Target, a bacterial stress-response A/B barrel domain-containing protein: MMKEYIFLFALLLAGHNGFAQKATLAPGAIIHQVFFWLEHPDAMEDKAALKEGLETLNGISEVEMLVLGEPASTMVREVVVSDWDVSEIMFFGSVEDQDIYQNHPLHQAFIKEYGQLWNKVVVFDICVD

Starting antibody Fv, with VH and VL each numbered sequentially: VH: QVQLVQSGAEVKKPGASVKVSCKASGYTFTNFYINWVRQAPGQGLEWMGDILPYDGKTQYDKKFQGRVTMTRDTSISTAYMELSRLRSDDTAVYYCARLVYEPDGGGTFDVWGQGTTVTVSS VL: DIQMTQSPSFLSASVGDRVTITCRASQGIYNYLAWYQQKPEKAPKRLIYAASTLQSGVPSRFSGSGSGTEFTLTISSLQPEDFATYYCQQTWTSLVTFGQGTKLEIK

Here is the predicted structure of the unmutated complex.
């Protein structure tokens, strides 16, 4: 407990005392953005189950990072799409790595096991400049 | 070219077992589910179950639970379906098929084996 | 389990006809539906997936439509090679379910 607070406090001081360099991705990296509409958006167990299933995809070595999320409480605007329930943001080193991920048997198993939790999915694949 | 090639026709007596093979070529065998579907004479398609060759995990339709065993040998890219305690109404053509899961369309069969006729008669 | 019901079970038509085959699901399955063609003594062949996406190499006279519980396969101008049995499949659950089939014969 005390060691954890000291460590966290040191990290906060490092962030305040130095200018954190803006993180950049290498050109040609892929940001794979997926947005899920749940079959039962009010079922907390289903949302938790989908997130648990998505975490298993971190076992695929080509996934460099996985970020899960929900719609932010930012200002409501017509251009903001916020009627989805869960987001999956993945980072890959290249198109080739994303292709390996898409064809990975663990990805197939994920869709089979968890696919009934959603009724709509939208994907944006971004190639980094 | 993606292919699934099945073993030859079988004639069996009631109470026996049959094991049908399905050899894959032209793709990475471990990456896709193999499903087994049968078709009795003059009847429709009946799903029996699936296997993921990567880890050997299976799912069986309730009708066949306890009588069917699906296995694979990844060293020779071959899936197997064994049906035990055969009855005359198990007479059918047995197909293996590759299934691809899509997040926006579910699992569909894009490649089928040629079928294996199993005849169960006394 | 999701039950799939095709209609008609049997259809007689002439070359050049427009043919429509209907598939109904016992519950909503969104666009999670595939269509297969099976000729006598042959394995089935995928025609359409995701209700309306045509498989590569399938002639453009084939089309699919629908969502929810009602789906159609349409052949806009029937050709001699289209006489076959057609099956729908729900793809919503991992417990695969086929329709009973629609046999399309020459009139």
């Amino acid at each position: 407990m005390m060691k954890e607070y000291i460590f966290l406090f040191a990290l906060l001081l490092a962030g305040h005392n130095g200018f954190a360099q803006k993180a950049t991705l290498a050109p040609g990296a892929i940001i794979h953005q997926v947005f899920f509409w749940l079959e039962h958006p009010d079922a907390m167990e289903d949302k938790a189950a989908l997130k648990e299933g998505l975490e298993t995809l971190n076992g695929i070595s080509e996934v460099e990072m996985l970020v899960l999320g929900e719609p932010a409480s930012t200002m409501v605007r017509e251009v903001v799409v916020s009627d989805w329930d869960v987001s999956e943001i993945m980072f890959f080193g290249s198109v080739e790595d994303q292709d390996i991920y898409q064809n990975h048997p663990l990805h197939q198993a994920f869709i089979k096991e968890y696919g009934q939790l959603w009724n709509k999915v939208v994907v944006f694949d971004i190639c980094v400049d | 070219q993606v292919q699934l090639v099945q073993s030859g026709a079988e004639v069996k007596k009631p109470g026996a077992s049959v094991k049908v093979s399905c050899k894959a070529s032209g793709y990475t065998f471990t990456n896709f589910y193999i499903n087994w579907v049968r078709q009795a004479p003059g009847q429709g398609l009946e799903w029996m179950g699936d296997i993921l060759p990567y880890d050997g995990k299976t799912q069986y339709d309730k009708k066949f639970q306890g009588r069917v065993t699906m296995t694979r040998d990844t060293s020779i890219s071959t899936a197997y379906m064994e049906l035990s305690r055969l009855r005359s109404d198990d007479t059918a053509v047995y197909y293996c098929a590759r299934l691809v899961y899509e997040p926006d369309g579910g699992g569909t069969f894009d490649v089928w084996g040629q079928g294996t006729t199993v005849t169960v008669s006394s | 389990d999701i039950q799939m019901t095709q209609s008609p079970s049997f259809l007689s038509a002439s070359v050049g006809d427009r043919v429509t085959i209907t598939c109904r699901a016992s519950q909503g399955i969104y666009n999670y539906l595939a269509w297969y063609q099976q000729k006598p003594e042959k394995a089935p062949k995928r025609l359409i997936y995701a209700a309306s996406t045509l498989q590569s190499g399938v002639p453009s006279r084939f089309s699919g439509s629908g969502s929810g519980t009602e789906f159609t396969l349409t052949i806009s101008s029937l050709q001699p090679e289209d006489f076959a049995t057609y099956y729908c499949q729900q793809t919503w659950t991992s417990l695969v379910t086929f329709g009973q089939g629609t046999k399309l014969e020459i009139k």

All structures and outcomes here are computed predictions, not measurements, and may not reflect real binding.

## Candidate 1

How would VH Leu52Asp + VH Leu99Gln change engagement with the target?

Result: Predicted engagement weakens sharply. In the template, the best design so far, VH Leu52 in CDR-H2 rests on target Pro105, and VH Leu99 in CDR-H3 grazes target Gln108. The candidate cannot be placed reliably, perhaps because burying polar replacements is costly.

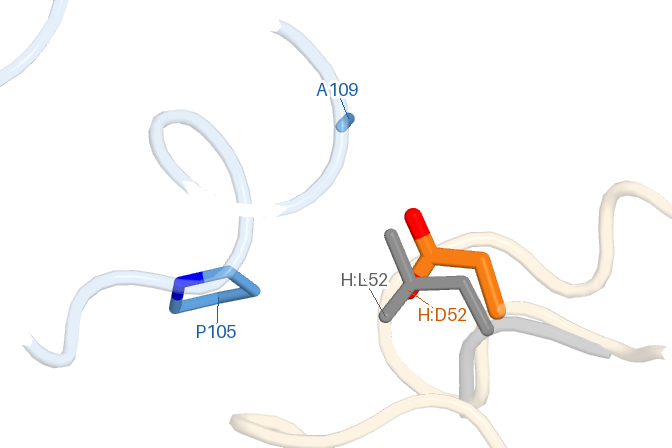
VH Leu52Asp overlaid on the template's pose near target Pro105 and Ala109, with the old side chain gray, the new one orange and target residues blue. Throughout, dashed lines are the polar contacts of just the one model drawn; the text goes by what most predictions agree on, which may be fewer bonds.

## Candidate 2

Does VH Leu52Phe + VH Glu102Tyr strengthen the binder's hold?

Result: Yes, predicted binding is much stronger, and this becomes the template. VH Phe52 spans Pro105 and Ala109, a turn apart on the target helix, suggesting that a broad ring suits this nonpolar patch. VH Tyr102 only brushes target Ile111, as glutamate did, though removing the charge may matter too. Elsewhere, VH Phe32 gains contact with target Gln108, and VH Gln59 loses its hydrogen bond to target Lys112.

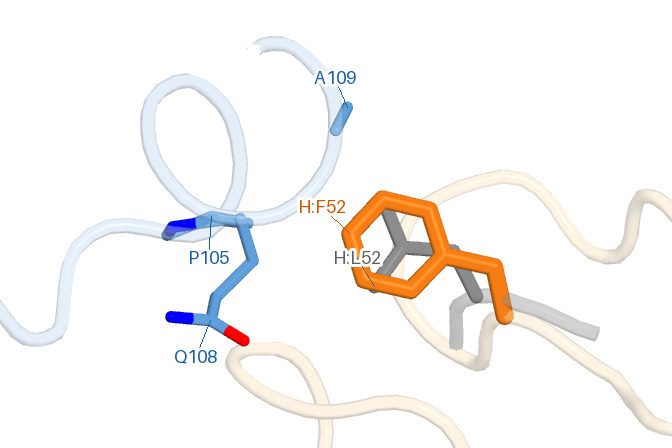
VH Leu52Phe beside target Pro105, Gln108 and Ala109.

## Candidate 3

What would you predict for VH Phe32His + VL Trp92Ser?

Result: Engagement is expected to be far weaker. The template's VH Phe32 in CDR-H1 meets target Asn103 and Gln108, while VL Trp92 in CDR-L3 covers target Gln116, Trp118 and Asn119. No dependable pose emerges, plausibly because both edits give up hydrophobic surface.

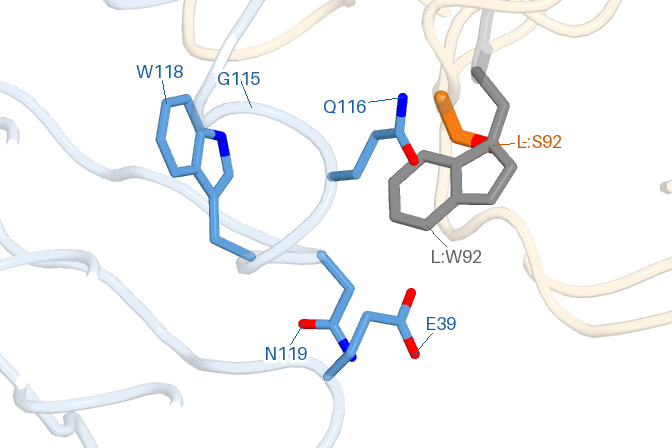
VL Trp92Ser with target Gln116, Trp118 and Asn119.

## Candidate 4

Will the target be bound less tightly after VH Tyr33Phe + VL Val96Pro?

Result: No, about equally tightly in the prediction, so the template stays. VH Phe33 in CDR-H1 keeps target Gln108 and Lys112 but leaves Ala109, suggesting that the hydroxyl is dispensable. VL position 96 makes no lasting contact either way, and VL Thr93 slips off target Gln116.

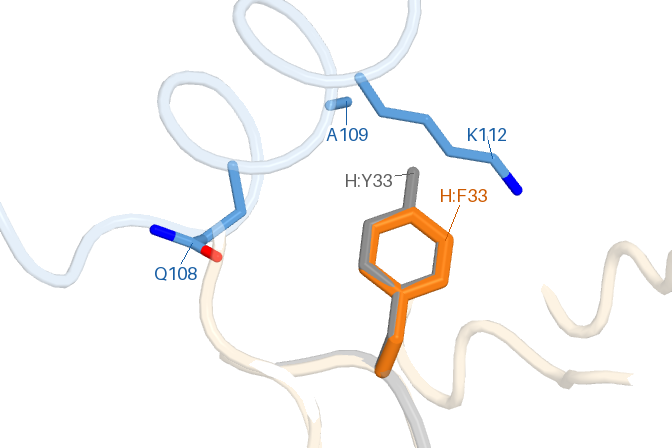
VH Tyr33Phe near target Gln108, Ala109 and Lys112.

## Candidate 5

Does VH Tyr54Leu + VH Tyr101Ser reduce the binder's hold?

Result: Yes, the modelled hold is greatly reduced. VH Leu54 in CDR-H2 retains target Pro105 but misses Leu106. VH Ser101 in CDR-H3 keeps the backbone hydrogen bond to target Gln108 and contact with Ile111, but loses Lys112. VH Leu99 now meets that lysine, while VH Tyr33 leaves target Gln108. The smaller side chains seem to cover too little of the helix.

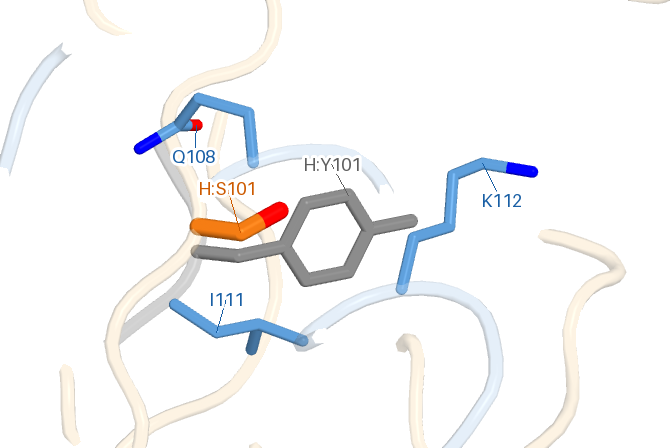
VH Tyr101Ser beside target Gln108, Ile111 and Lys112.

## Candidate 6

How would VH Phe52Thr + VH Gln59Trp alter engagement?

Result: Computed engagement falls steeply. VH Thr52 loses the ring's contacts with target Pro105 and Ala109. VH Trp59 leans on target Lys112, which glutamine only skimmed, but this apparently cannot make up for uncovering the nonpolar patch.

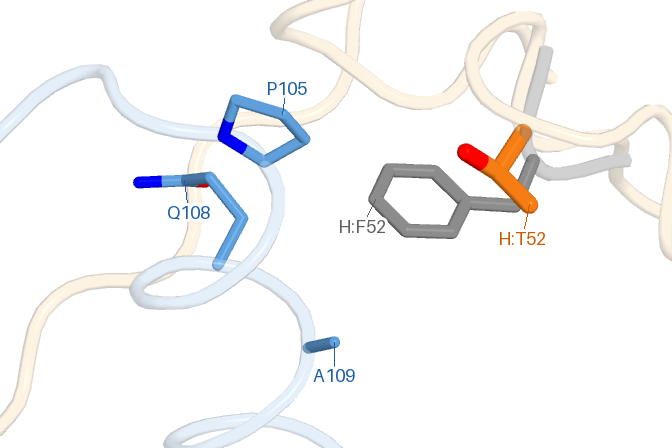
VH Phe52Thr with target Pro105, Gln108 and Ala109.

## Candidate 7

Does VH Tyr101Gln + VH Asp104Arg strengthen binding?

Result: No, predicted binding gets much weaker. These CDR-H3 edits remove the ring lying against target Ile111 and Lys112 and reverse a charge near target Val121. With no trustworthy pose, either could be responsible.

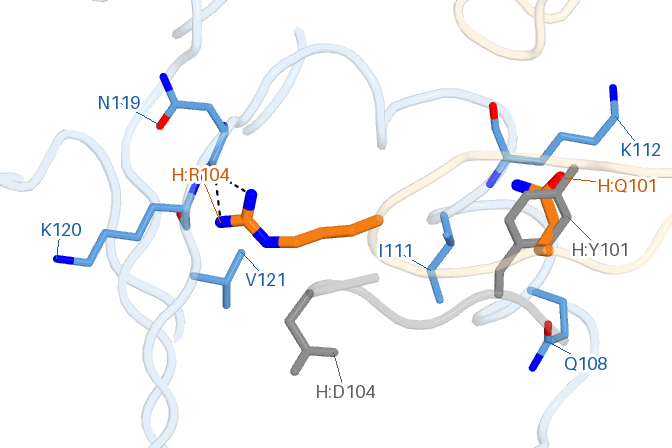
VH Tyr101Gln + VH Asp104Arg near target Gln108, Ile111, Lys112 and Val121.

## Candidate 8

What follows from VH Tyr101Phe + VL Trp92Phe?

Result: Far weaker engagement is predicted. VH Phe101 preserves tyrosine's contacts, whereas VL Phe92 loses target Gln116 and Trp118, keeping only Asn119. This points to a need for tryptophan's larger double ring, although a role for the tyrosine hydroxyl cannot be excluded.

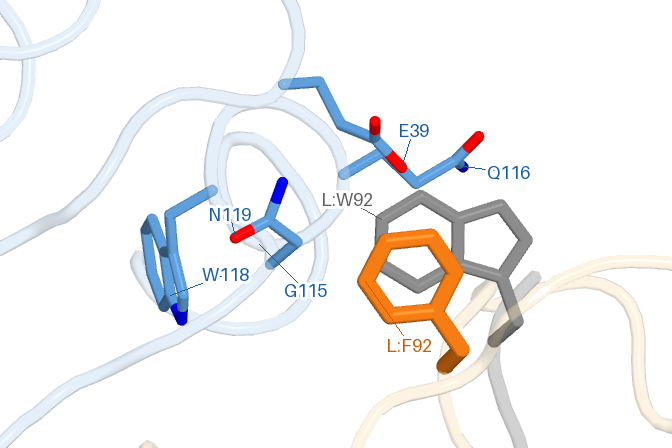
VL Trp92Phe beside target Gln116, Trp118 and Asn119.

## Candidate 9

Will the target be held less tightly after VH Phe52His + VL Tyr30Asn?

Result: Yes, far less tightly as modelled. Histidine brings polarity to the patch at target Pro105 and Ala109. In CDR-L1, the template's VL Tyr30 hydrogen-bonds to target Glu39 and touches Asn119, a reach asparagine may lack. Both explanations are tentative, since the pose is uncertain.

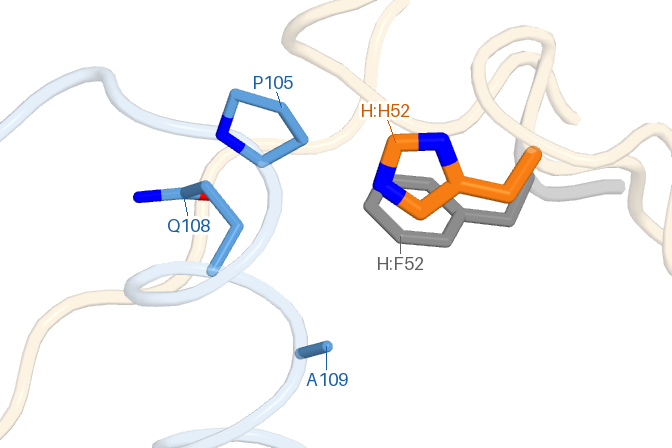
VH Phe52His near target Pro105, Gln108 and Ala109.

## Candidate 10

Does VH Asn31Asp + VL Tyr32Asn loosen the hold on the target?

Result: Yes, the predicted hold is far looser. The template's VH Asn31 hydrogen-bonds to the backbone of target Asn103 and sits against Pro105, while VL Tyr32 grazes target Trp118 and Asn119. Aspartate lacks asparagine's hydrogen-bond donor, which might matter, but there is no reliable pose to check.

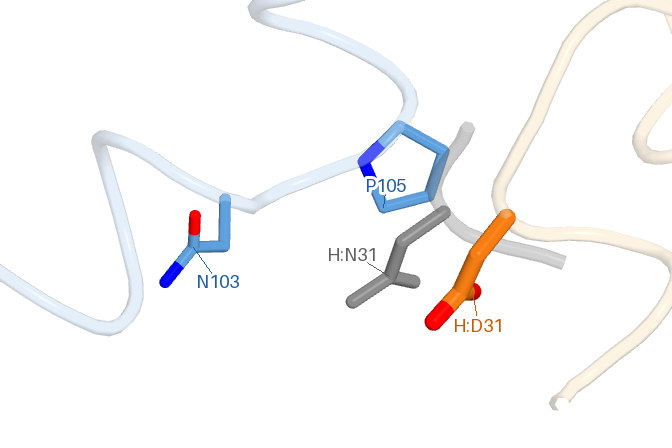
VH Asn31Asp with target Asn103 and Pro105.

## Candidate 11

How would engagement respond to VH Phe32Gln + VH Tyr33Ile?

Result: It drops heavily in the prediction. In the template, these adjacent CDR-H1 rings together cover target Asn103, Gln108, Ala109 and Lys112. The candidate finds no convincing placement, suggesting that a flexible amide and a branched chain replace the flat pair poorly.

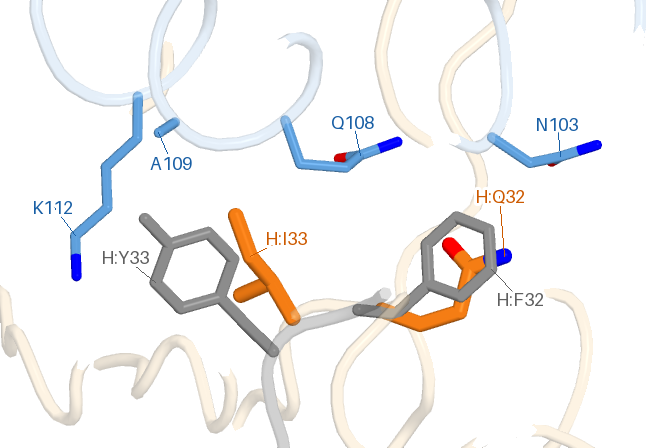
VH Phe32Gln + VH Tyr33Ile beside target Asn103, Gln108, Ala109 and Lys112.

## Candidate 12

Does VH Tyr33Val + VH Tyr101Val give a stronger hold?

Result: No, computed binding is much weaker. Both template tyrosines lie against target Lys112, whose long hydrocarbon stem suits aromatic faces. Valine is hydrophobic but probably too short to substitute, and the pose is unresolved.

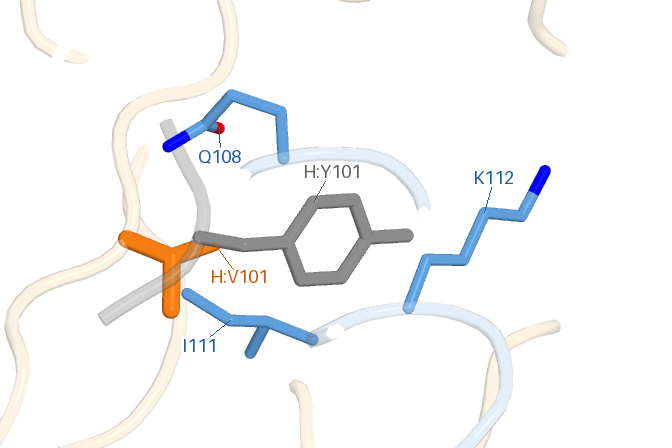
VH Tyr101Val overlaid on the template's pose near target Gln108, Ile111 and Lys112.

## Candidate 13

What do you expect from VH Tyr101Thr + VL Trp92Val?

Result: Modelled engagement is far weaker. VH Thr101 hydrogen-bonds to target Gln108 and touches Ile111, leaving target Lys112 to VH Leu99. VL Val92 merely brushes target Gln116. VH Phe32 and VH Tyr33 also shed helix contacts, so removing the two large rings appears to unsettle the wider interface.

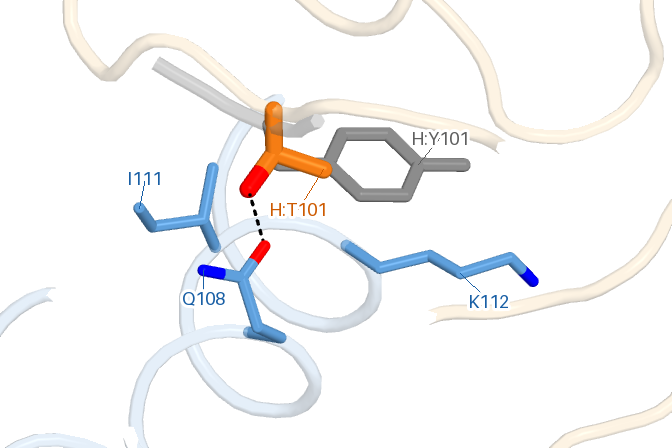
VH Tyr101Thr with target Gln108, Ile111 and Lys112.

## Candidate 14

Will binding be less tight after VH Pro103Trp + VL Tyr32Ser?

Result: Yes, it is predicted to be less tight. VH Trp103 in CDR-H3 keeps the backbone hydrogen bond to target Trp118 but trades Ile111 for Val121. VL Ser32 loses tyrosine's faint contacts, VL Trp92 leaves target Trp118 and Asn119, and VH Phe32 leaves target Asn103. Either the added bulk or the missing tyrosine could disturb the fit.

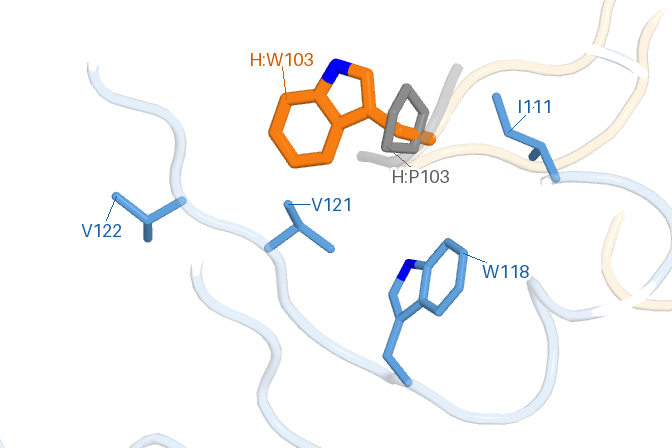
VH Pro103Trp near target Ile111, Trp118 and Val121.

## Candidate 15

Does VH Gly106Arg + VL Asn31Lys reduce how well the binder holds on?

Result: No, the predicted hold becomes firmer, and both edits enter the template. Where glycine had no stable contact, VH Arg106 in CDR-H3 reaches target Gly115 and hydrogen-bonds to its backbone, which has no side chain to shield it. VL Trp92 gains target Glu39, while VL Thr93 loses target Gln116. VL position 31 still lacks a steady partner, making arginine the likelier contributor.

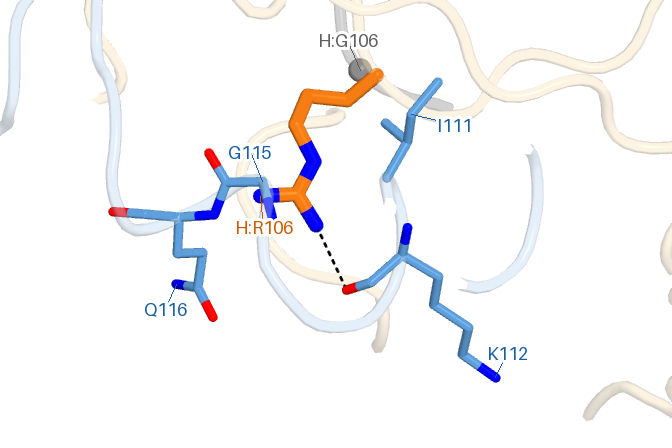
VH Gly106Arg beside target Lys112, Gly115 and Gln116.

## Candidate 16

How would VH Tyr33Phe + VH Pro103Ile change engagement?

Result: Predicted engagement strengthens, and both edits are kept. VH Ile103 exchanges target Ile111 for the hydrophobic cluster of Phe36, Trp118 and Val121, preserving the backbone hydrogen bond to Trp118. VH Phe33 retains target Gln108 and Lys112. Meanwhile, VH Phe52 loses target Ala109 and VL Trp92 loses target Glu39. Isoleucine plausibly drives the gain, since Candidate 4 included VH Tyr33Phe and changed little, but neither edit is tested alone.

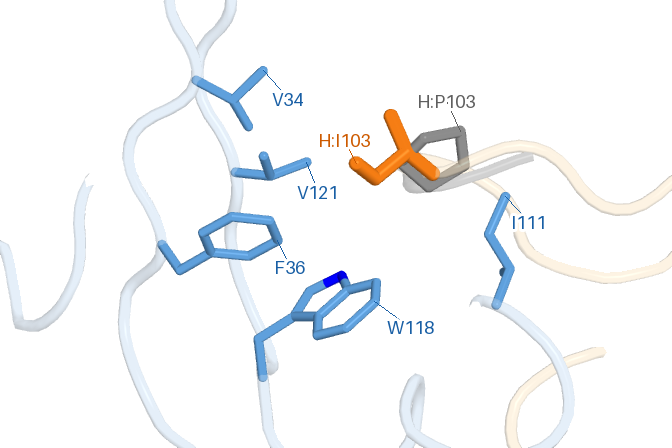
VH Pro103Ile with target Phe36, Ile111, Trp118 and Val121.

## What the predictions favor

Candidate 16 is the best design overall, predicted to bind far better than the start. It carries VH Tyr33Phe + VH Leu52Phe + VH Glu102Tyr + VH Pro103Ile + VH Gly106Arg + VL Asn31Lys.

Final sequence: VH: QVQLVQSGAEVKKPGASVKVSCKASGYTFTNFFINWVRQAPGQGLEWMGDIFPYDGKTQYDKKFQGRVTMTRDTSISTAYMELSRLRSDDTAVYYCARLVYYIDGRGTFDVWGQGTTVTVSS VL: DIQMTQSPSFLSASVGDRVTITCRASQGIYKYLAWYQQKPEKAPKRLIYAASTLQSGVPSRFSGSGSGTEFTLTISSLQPEDFATYYCQQTWTSLVTFGQGTKLEIK

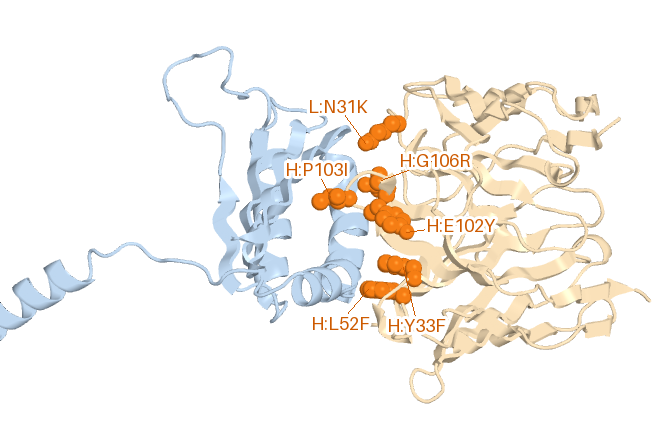
The final complex, with the target pale blue, the binder pale orange and side chains that differ from the start as orange spheres.

Along the target's helical stretch from Asn103 to Lys112, the predictions favor aromatic cover: phenylalanine at VH 32 and 52, tyrosine at VH 54 and 101, and either at VH 33. Polar anchors accompany these rings, with VH Asn31 bonding to the backbone of target Asn103 and VH Asp50 forming a salt bridge with target Lys112.

Beyond that stretch, they favor a branched hydrophobic residue at VH 103 for target Phe36, Trp118 and Val121, and a long hydrogen-bond donor at VH 106 for target Gly115. VL Trp92 supplies a broad face for target Gln116 and Trp118, while VL Tyr30 and VL Tyr32 provide hydrogen bonds around target Glu39 and Asn119.

Because the edits come in pairs, these individual preferences remain inferences. The clearest thing to avoid is shrinking the contacting rings to smaller or more polar side chains, which repeatedly accompanies weaker predicted binding.